An aspartate set between a proline and another aspartate marks the binding site on the target, a 2Fe-2S iron-sulfur cluster binding domain-containing protein from Nitrososphaerota. It lies in an acidic loop, with a patch of nonpolar side chains nearby.

Target sequence: MLVKLNVNGIEREVLVDPDDRLLDVLRDEFGYKSVKEGCGTGDCGLCTVLMDGKPVLSCVIPAFQAKNHKITTLEGLNNDPLMKKIQEQFRAHQAAQCGFCTPAMEIIGWHLLSRKKGASKQEIKEAISGTLCRCTGYYDIIDAIYDAGRPE

The binder is a 64-residue minibinder with three helices, starting from: SEAEARRRKYQRNRERDARELAANGYSPAKIRRFQELMDRVVNGGDLSDETIDALGEEMRRIIQ

The two are predicted to dock like this:
Amino acid sequence: MLVKLNVNGIEREVLVDPDDRLLDVLRDEFGYKSVKEGCGTGDCGLCTVLMDGKPVLSCVIPAFQAKNHKITTLEGLNNDPLMKKIQEQFRAHQAAQCGFCTPAMEIIGWHLLSRKKGASKQEIKEAISGTLCRCTGYYDIIDAIYDAGRPE
Amino acid sequence: SEAEARRRKYQRNRERDARELAANGYSPAKIRRFQELMDRVVNGGDLSDETIDALGEEMRRIIQ
């Protein structure tokens, strides 16, 4: 089936089967490599993207369902002032060791802080609790998001 | 054949989707419903675009 997708403000038609995942289309057709597959057993949240501004798991969304929705990957937020603050704080707190979970954690942090400035560390902990990171301590990630949400 | 290759691809993807949904905390009932809806889209023959969109929207409500 031919499906028109809007990803990071770019509209393209892609040929997909009904069972093709949004994850694979984003990586393979659009080249957005920030979108990660977990270890194939659903070590999960690593495939997180935004659909209409809300976090969704691109590994469980059929690509044909993304028509009529706006999809945003980390690449689409690289010029966003809040995302820049988040990325600066991830660097300052060494919240990215191997970097595999980092795009998902940054997207979740962005979503939380775009809706609530000054989120508490507990709120941040709850927001990221569904996303596994095997290399980076959660305290560093929580601290980075917390500091990104503080007033200048 | 092409038809056999397509059926094998879908069977692999159906099993993958079940594992990924389970790993993400979706209940067995939600996983079965998701699979039933995808089965209709894949195997439904000449479904209208409206029917495909309605099935897709129902699947989205499961995974939202």

The structures and outcomes described here are model predictions, and none has been checked by experiment. Each step makes one change to the parent, the best design up to that point, and is compared with it.

## Step 1: position 6

R to F at position 6 ranks far worse. In the parent, this first-helix arginine forms salt bridges with the target's D17 and D19. Phenylalanine has no charge to offer the acidic loop, which may be why the variant cannot be placed reliably on the target.

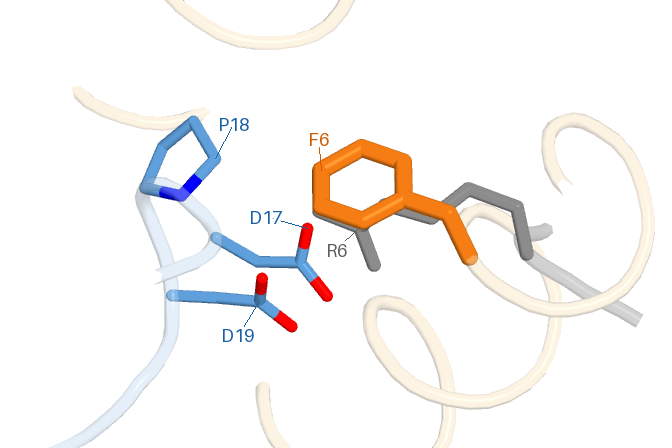
R to F at position 6, laid onto the parent's pose near target D17, P18 and D19, with the old side chain gray, the new one orange and target residues blue. Here and below, any dashes link polar atoms that lie close in one sampled model; the description keeps to bonds found in a majority of the models.

## Step 2: position 20

E to D at position 20, in the first helix, is predicted to strengthen binding. Both acids form a salt bridge with the target's R21 while sitting near its like-charged E37. Elsewhere, the backbone of binder G56 gains a hydrogen bond to target Q65. The shorter side chain may fit better, though its own contacts do not show why. This variant becomes the parent.

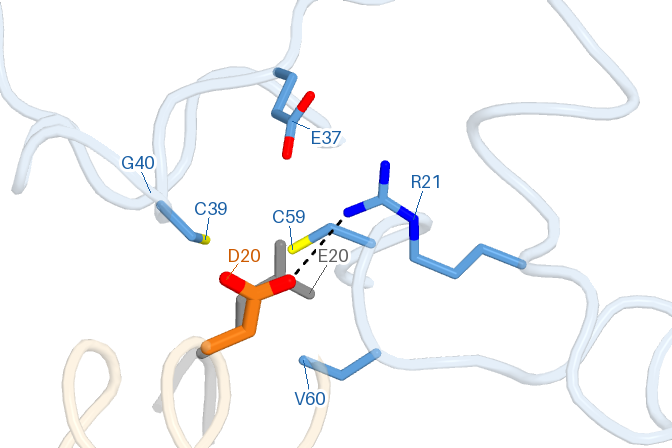
E to D at position 20, with target R21, E37, C39 and C59.

## Step 3: position 52

With I to V at position 52, the design ranks better, and the change is kept. Isoleucine in the third helix touches the target's M1 and F64, whereas valine touches only F64. Contact with M1 seems dispensable, and a smaller nonpolar group may settle more easily against the ring.

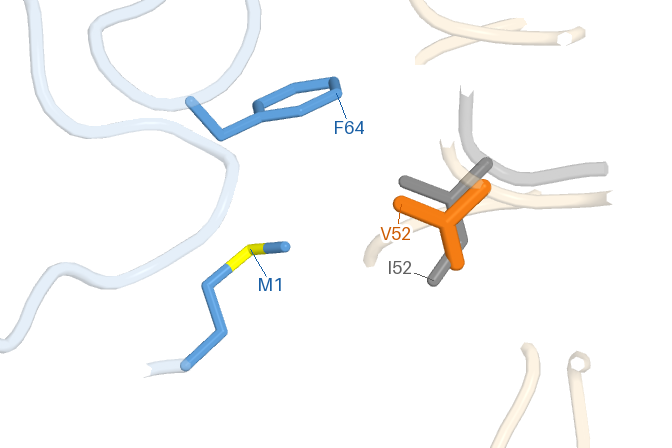
I to V at position 52, beside target M1 and F64.

## Step 4: position 53

D to Q at position 53 is predicted to weaken binding sharply. The third-helix aspartate pairs with the target's K67, a salt bridge that neutral glutamine cannot make. The model finds no dependable binding arrangement, so it is uncertain whether the lost charge is the cause.

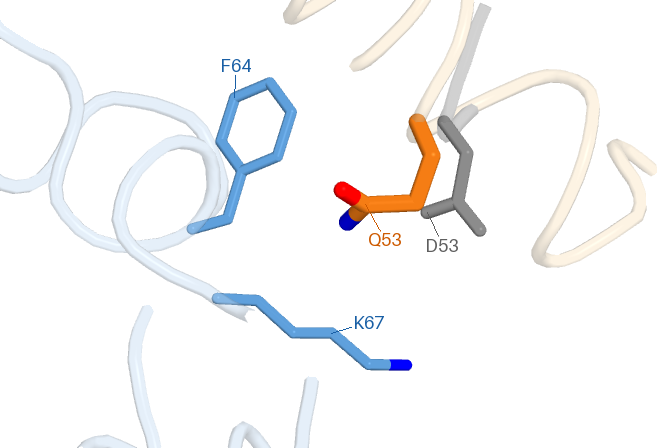
D to Q at position 53, near target F64 and K67.

## Step 5: position 52

V to Y at position 52 ranks much worse. The parent's valine rests against target F64, but with tyrosine the binder's placement becomes uncertain. Since valine also outranks isoleucine, a plausible reading is that there is little room here.

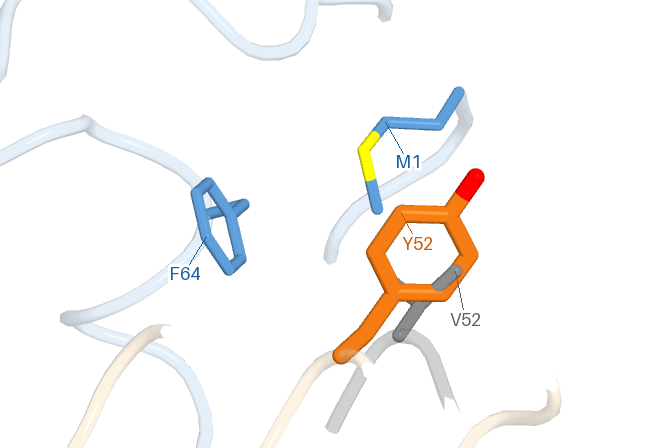
V to Y at position 52, with target M1 and F64.

## Step 6: position 13

N to D at position 13 is predicted to weaken binding greatly. This first-helix asparagine lies against the target's D19 and hydrogen-bonds to it. Aspartate keeps the shape but replaces a hydrogen-bond donor with a negative charge, which probably repels D19. No trustworthy complex emerges.

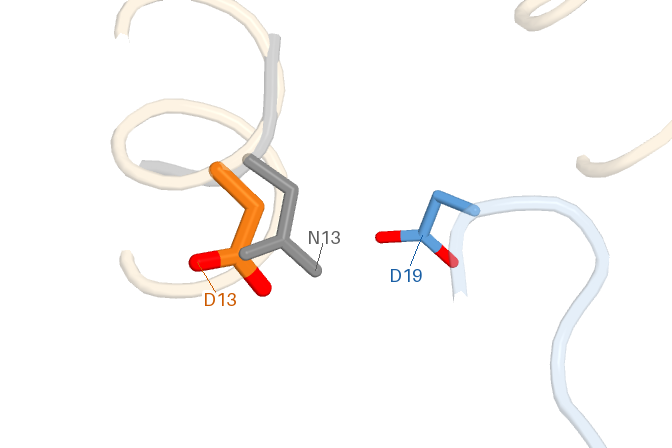
N to D at position 13, overlaid on the parent's pose beside target D19.

## Step 7: position 13

N to R at position 13 also ranks far below the parent, with no reliable placement. A positive charge might seem to suit target D19, but arginine is much longer than the asparagine that bonds to it. With both charges faring badly, the position appears to need a compact, neutral hydrogen-bonding group.

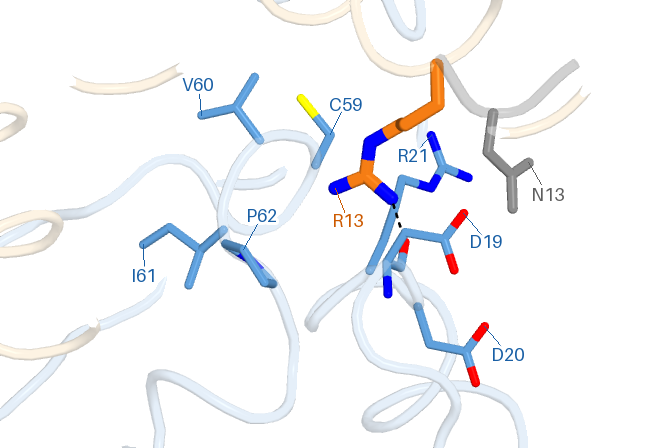
N to R at position 13, among target D19, D20, R21, V60 and P62.

## Step 8: position 41

V to L at position 41 leaves the ranking about the same, so the parent stays. Either side chain reaches from the second helix to the target's P18 and F64. Binder V42 gains contact with target D19, while binder M59 and R60 lose target F64 and Q65, respectively. The extra bulk seems only to redistribute the packing.

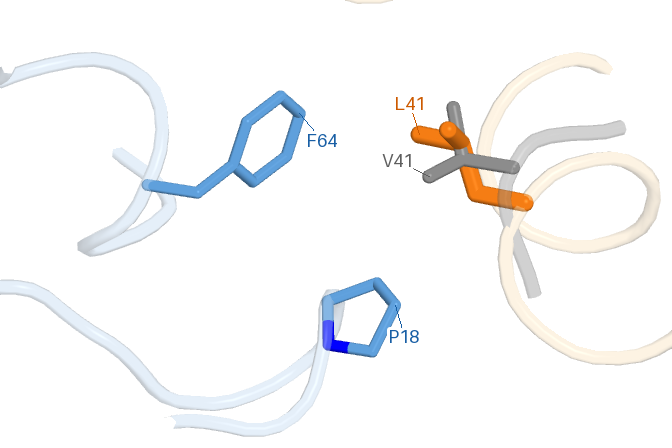
V to L at position 41, with target P18 and F64.

## Step 9: position 34

F to W at position 34 makes little difference to predicted binding and is not kept. Both rings, carried on the second helix, lie against the target's P62, a common pairing for aromatics and proline. Tryptophan is accommodated, although binder M59, R60 and I63 lose their respective contacts with target F64, Q65 and I61.

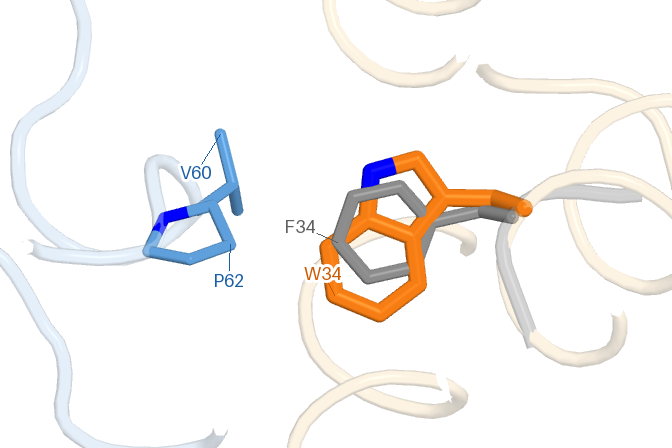
F to W at position 34, next to target V60 and P62.

## Step 10: position 60

R to M at position 60, in the third helix, ranks better and is carried forward. Arginine touches the target's M51, Q65 and H69 without forming a salt bridge. Methionine keeps Q65 and meets I61 in place of the others, while binder V41 loses touch with target F64. An uncharged, flexible chain probably suits this partly nonpolar surface better.

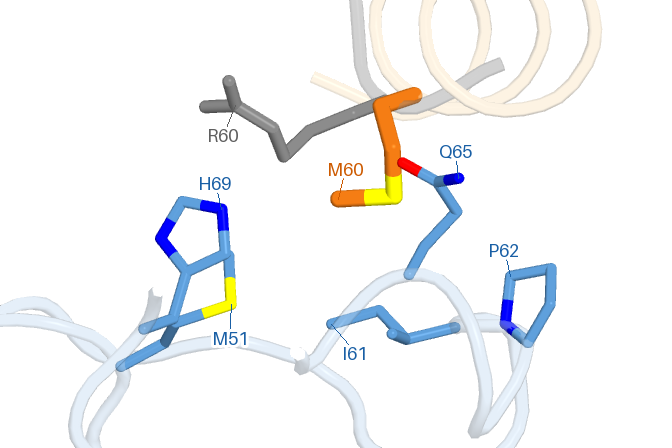
R to M at position 60, with target M51, I61, Q65 and H69.

## Step 11: position 53

For D to W at position 53, predicted binding is essentially unchanged, and aspartate stays. Tryptophan gives up the salt bridge to target K67 and instead leans on K67 and Q65. The backbone of binder E57 gains a hydrogen bond to Q65, while binder V42 and M59 lose target P18 and F64, respectively. Broad packing may stand in for the charge pair in a way that glutamine cannot.

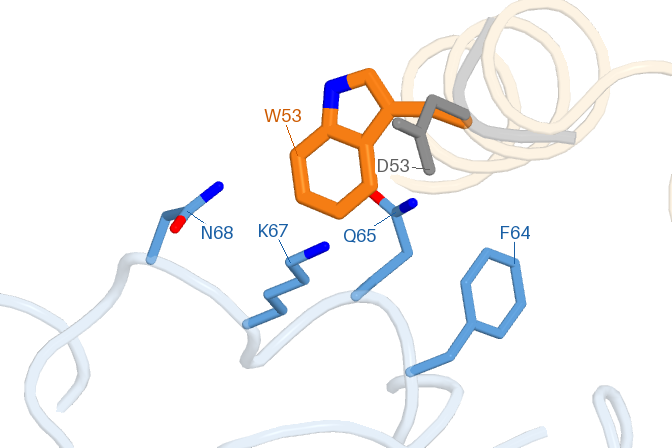
D to W at position 53, near target F64, Q65 and K67.

## Step 12: position 17

D to Y at position 17 is predicted to strengthen binding, giving a new parent. The first-helix aspartate only grazes the target's R21. Tyrosine hydrogen-bonds to the backbone of target D19 and D20, and nestles against D19, R21, V60 and P62. Its ring and hydroxyl seem well matched to a spot where nonpolar side chains meet exposed backbone.

Other contacts shift too. Binder N13 gains a hydrogen bond to the target's D19 backbone as binder R16 loses one. Binder R19 forms a salt bridge with target E37, though it also nears the like-charged R21, and binder M38 and V42 leave target P18.

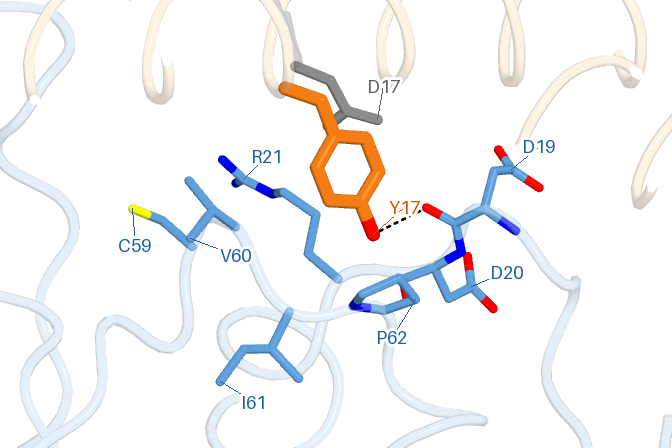
D to Y at position 17, among target D19, D20, R21, V60 and P62.

## Step 13: position 9

K to Y at position 9 ranks far worse. The first-helix lysine forms salt bridges with the target's D17 and D20, and without it the model cannot settle on a complex. As at position 6, an aromatic ring is likely a poor substitute for a positive charge facing this loop.

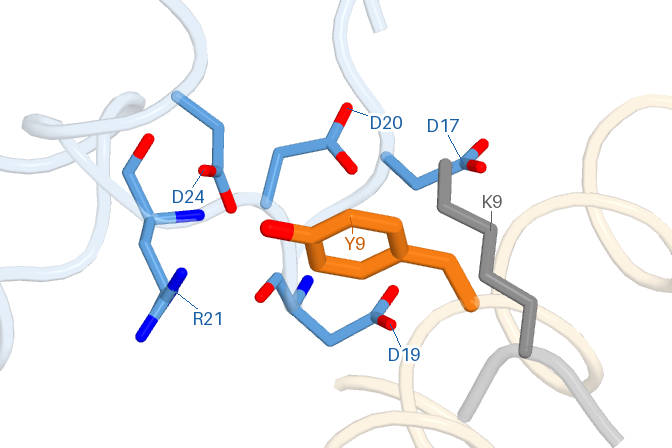
K to Y at position 9, laid onto the parent's pose near target D17, D19 and D20.

## Step 14: position 57

E to R at position 57 ranks about level with the parent and is not adopted. Both side chains merely brush the target's Q65 from the third helix, although binder M60 gains contact with target M51. Reversing the charge probably matters little so near the edge of the interface.

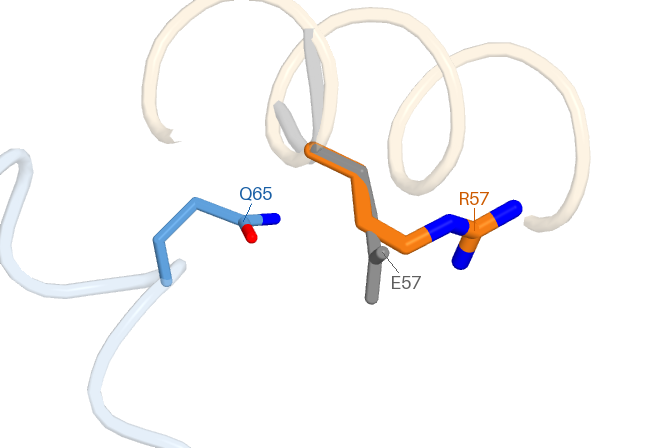
E to R at position 57, beside target Q65.

## Step 15: position 17

Y to V at position 17 is predicted to weaken binding severely, and no convincing arrangement is found. Valine has no hydroxyl for the backbone of target D19 and D20, and is presumably too short to span the surface from R21 to P62. Nonpolar character alone appears insufficient.

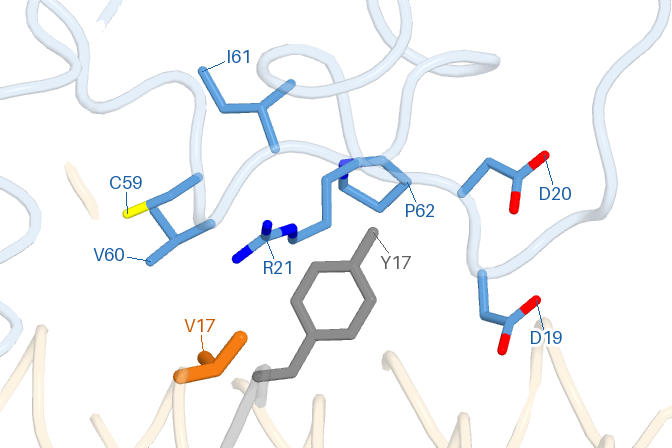
Y to V at position 17, with target D19, D20, R21, V60 and P62.

## Step 16: position 17

Y to N at position 17 ranks worse. Asparagine makes no lasting contact with the target. Binder N13 loses its hydrogen bond to the target's D19 backbone, binder R19 moves away from target E37 and R21, and binder M38 and V42 return to target P18. This undoes much of the shift seen with tyrosine, suggesting that a polar group needs the ring's reach and bulk to be useful here.

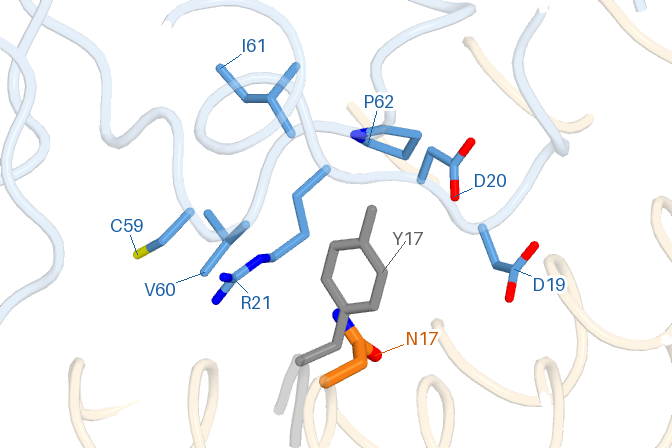
Y to N at position 17, with target D19, D20, R21, V60 and P62.

## Step 17: position 53

D to E at position 53 has no clear effect on predicted binding, so the parent is retained. Glutamate keeps the salt bridge to target K67 and adds a hydrogen bond to Q65. The backbone of binder E57 also bonds to Q65, and binder V42 meets target D19. Either acid seems to serve, and the added contacts bring no evident benefit.

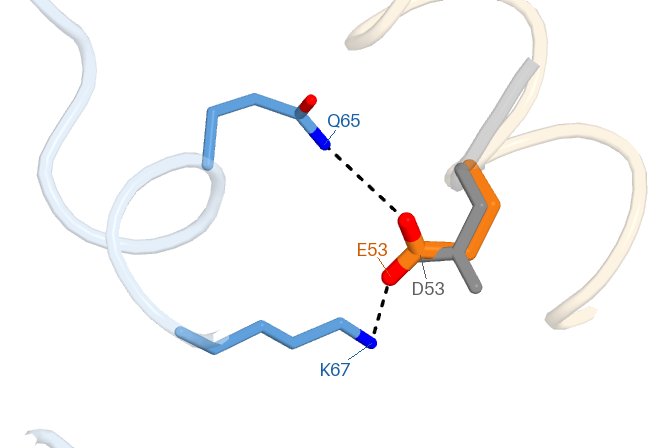
D to E at position 53, with target Q65 and K67.

## Step 18: position 34

With F to I at position 34, the design ranks far worse and its position on the target is in doubt. Phenylalanine covers target P62, as tryptophan can. Branched isoleucine lacks their flat face, so an aromatic ring may be needed, whether for the proline or for the binder's own core.

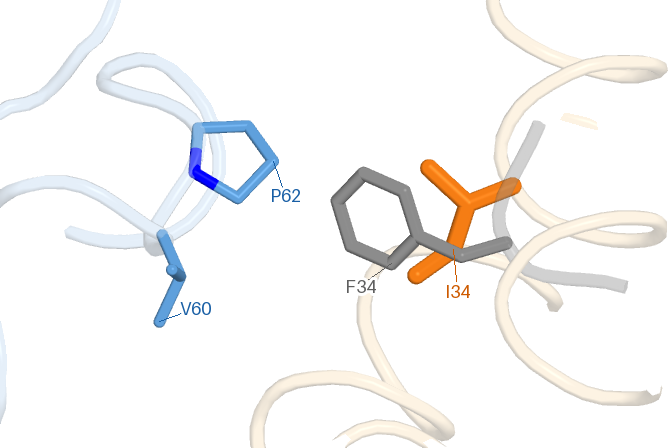
F to I at position 34, overlaid on the parent's pose by target V60 and P62.

## Step 19: position 41

V to M at position 41 ranks much the same as the parent, and valine stays. Valine now touches only target P18, while methionine also reaches F64. Binder M59 loses F64, however, as it does with leucine at 41, so the gains and losses may cancel. Binder V42 picks up target D19, and the backbone of binder G56 bonds to target Q65.

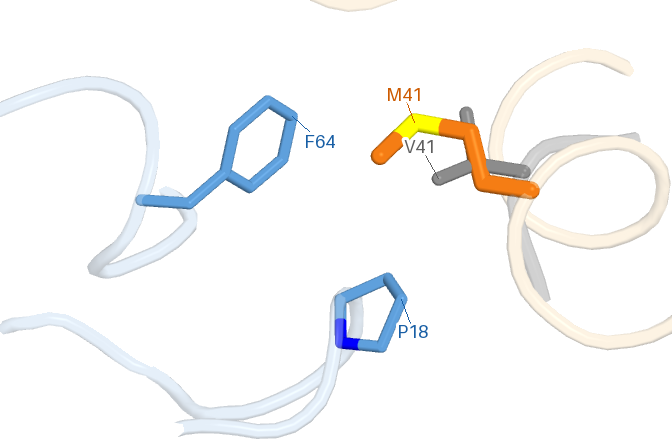
V to M at position 41, with target P18 and F64.

## The resulting design

The best design carries E to D at position 20, I to V at position 52, R to M at position 60 and D to Y at position 17. It ranks far better than the start, and its interface is predicted with confidence.

Final sequence: SEAEARRRKYQRNRERYARDLAANGYSPAKIRRFQELMDRVVNGGDLSDETVDALGEEMMRIIQ

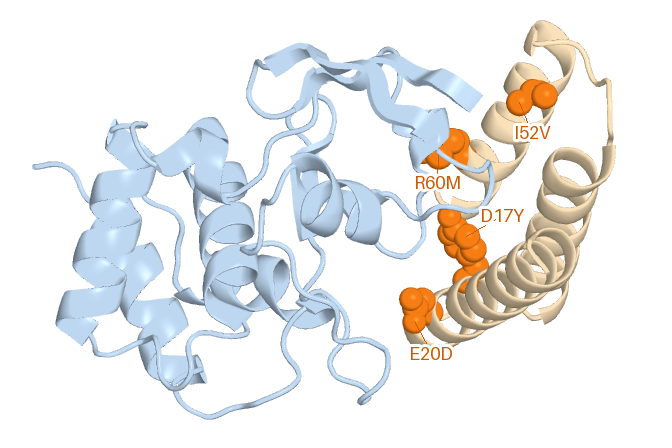
The whole final complex, with the target pale blue, the binder pale orange and the side chains that differ from the start as orange spheres.

## What the target wants

Along the target's acidic loop, the predictions favor a positive charge at binder position 9, a neutral asparagine at 13 and a tyrosine at 17 that joins backbone hydrogen bonds to packing against target V60 and P62. Aspartate is preferred to glutamate at 20, opposite target R21. Arginine is favored over phenylalanine at 6, although it is not among the final design's contacts.

On the nonpolar patch, they favor an aromatic ring at binder position 34 over target P62, a small valine at 52 against F64, and methionine at 60 beside I61. Position 41 accepts valine, leucine or methionine, and 57 takes either charge. Position 53, facing target K67, accepts either acid or tryptophan.

The choices the predictions disfavor are aromatics in place of the basic residues at 6 and 9, either charge at 13, short side chains at 17, isoleucine at 34, tyrosine at 52 and glutamine at 53.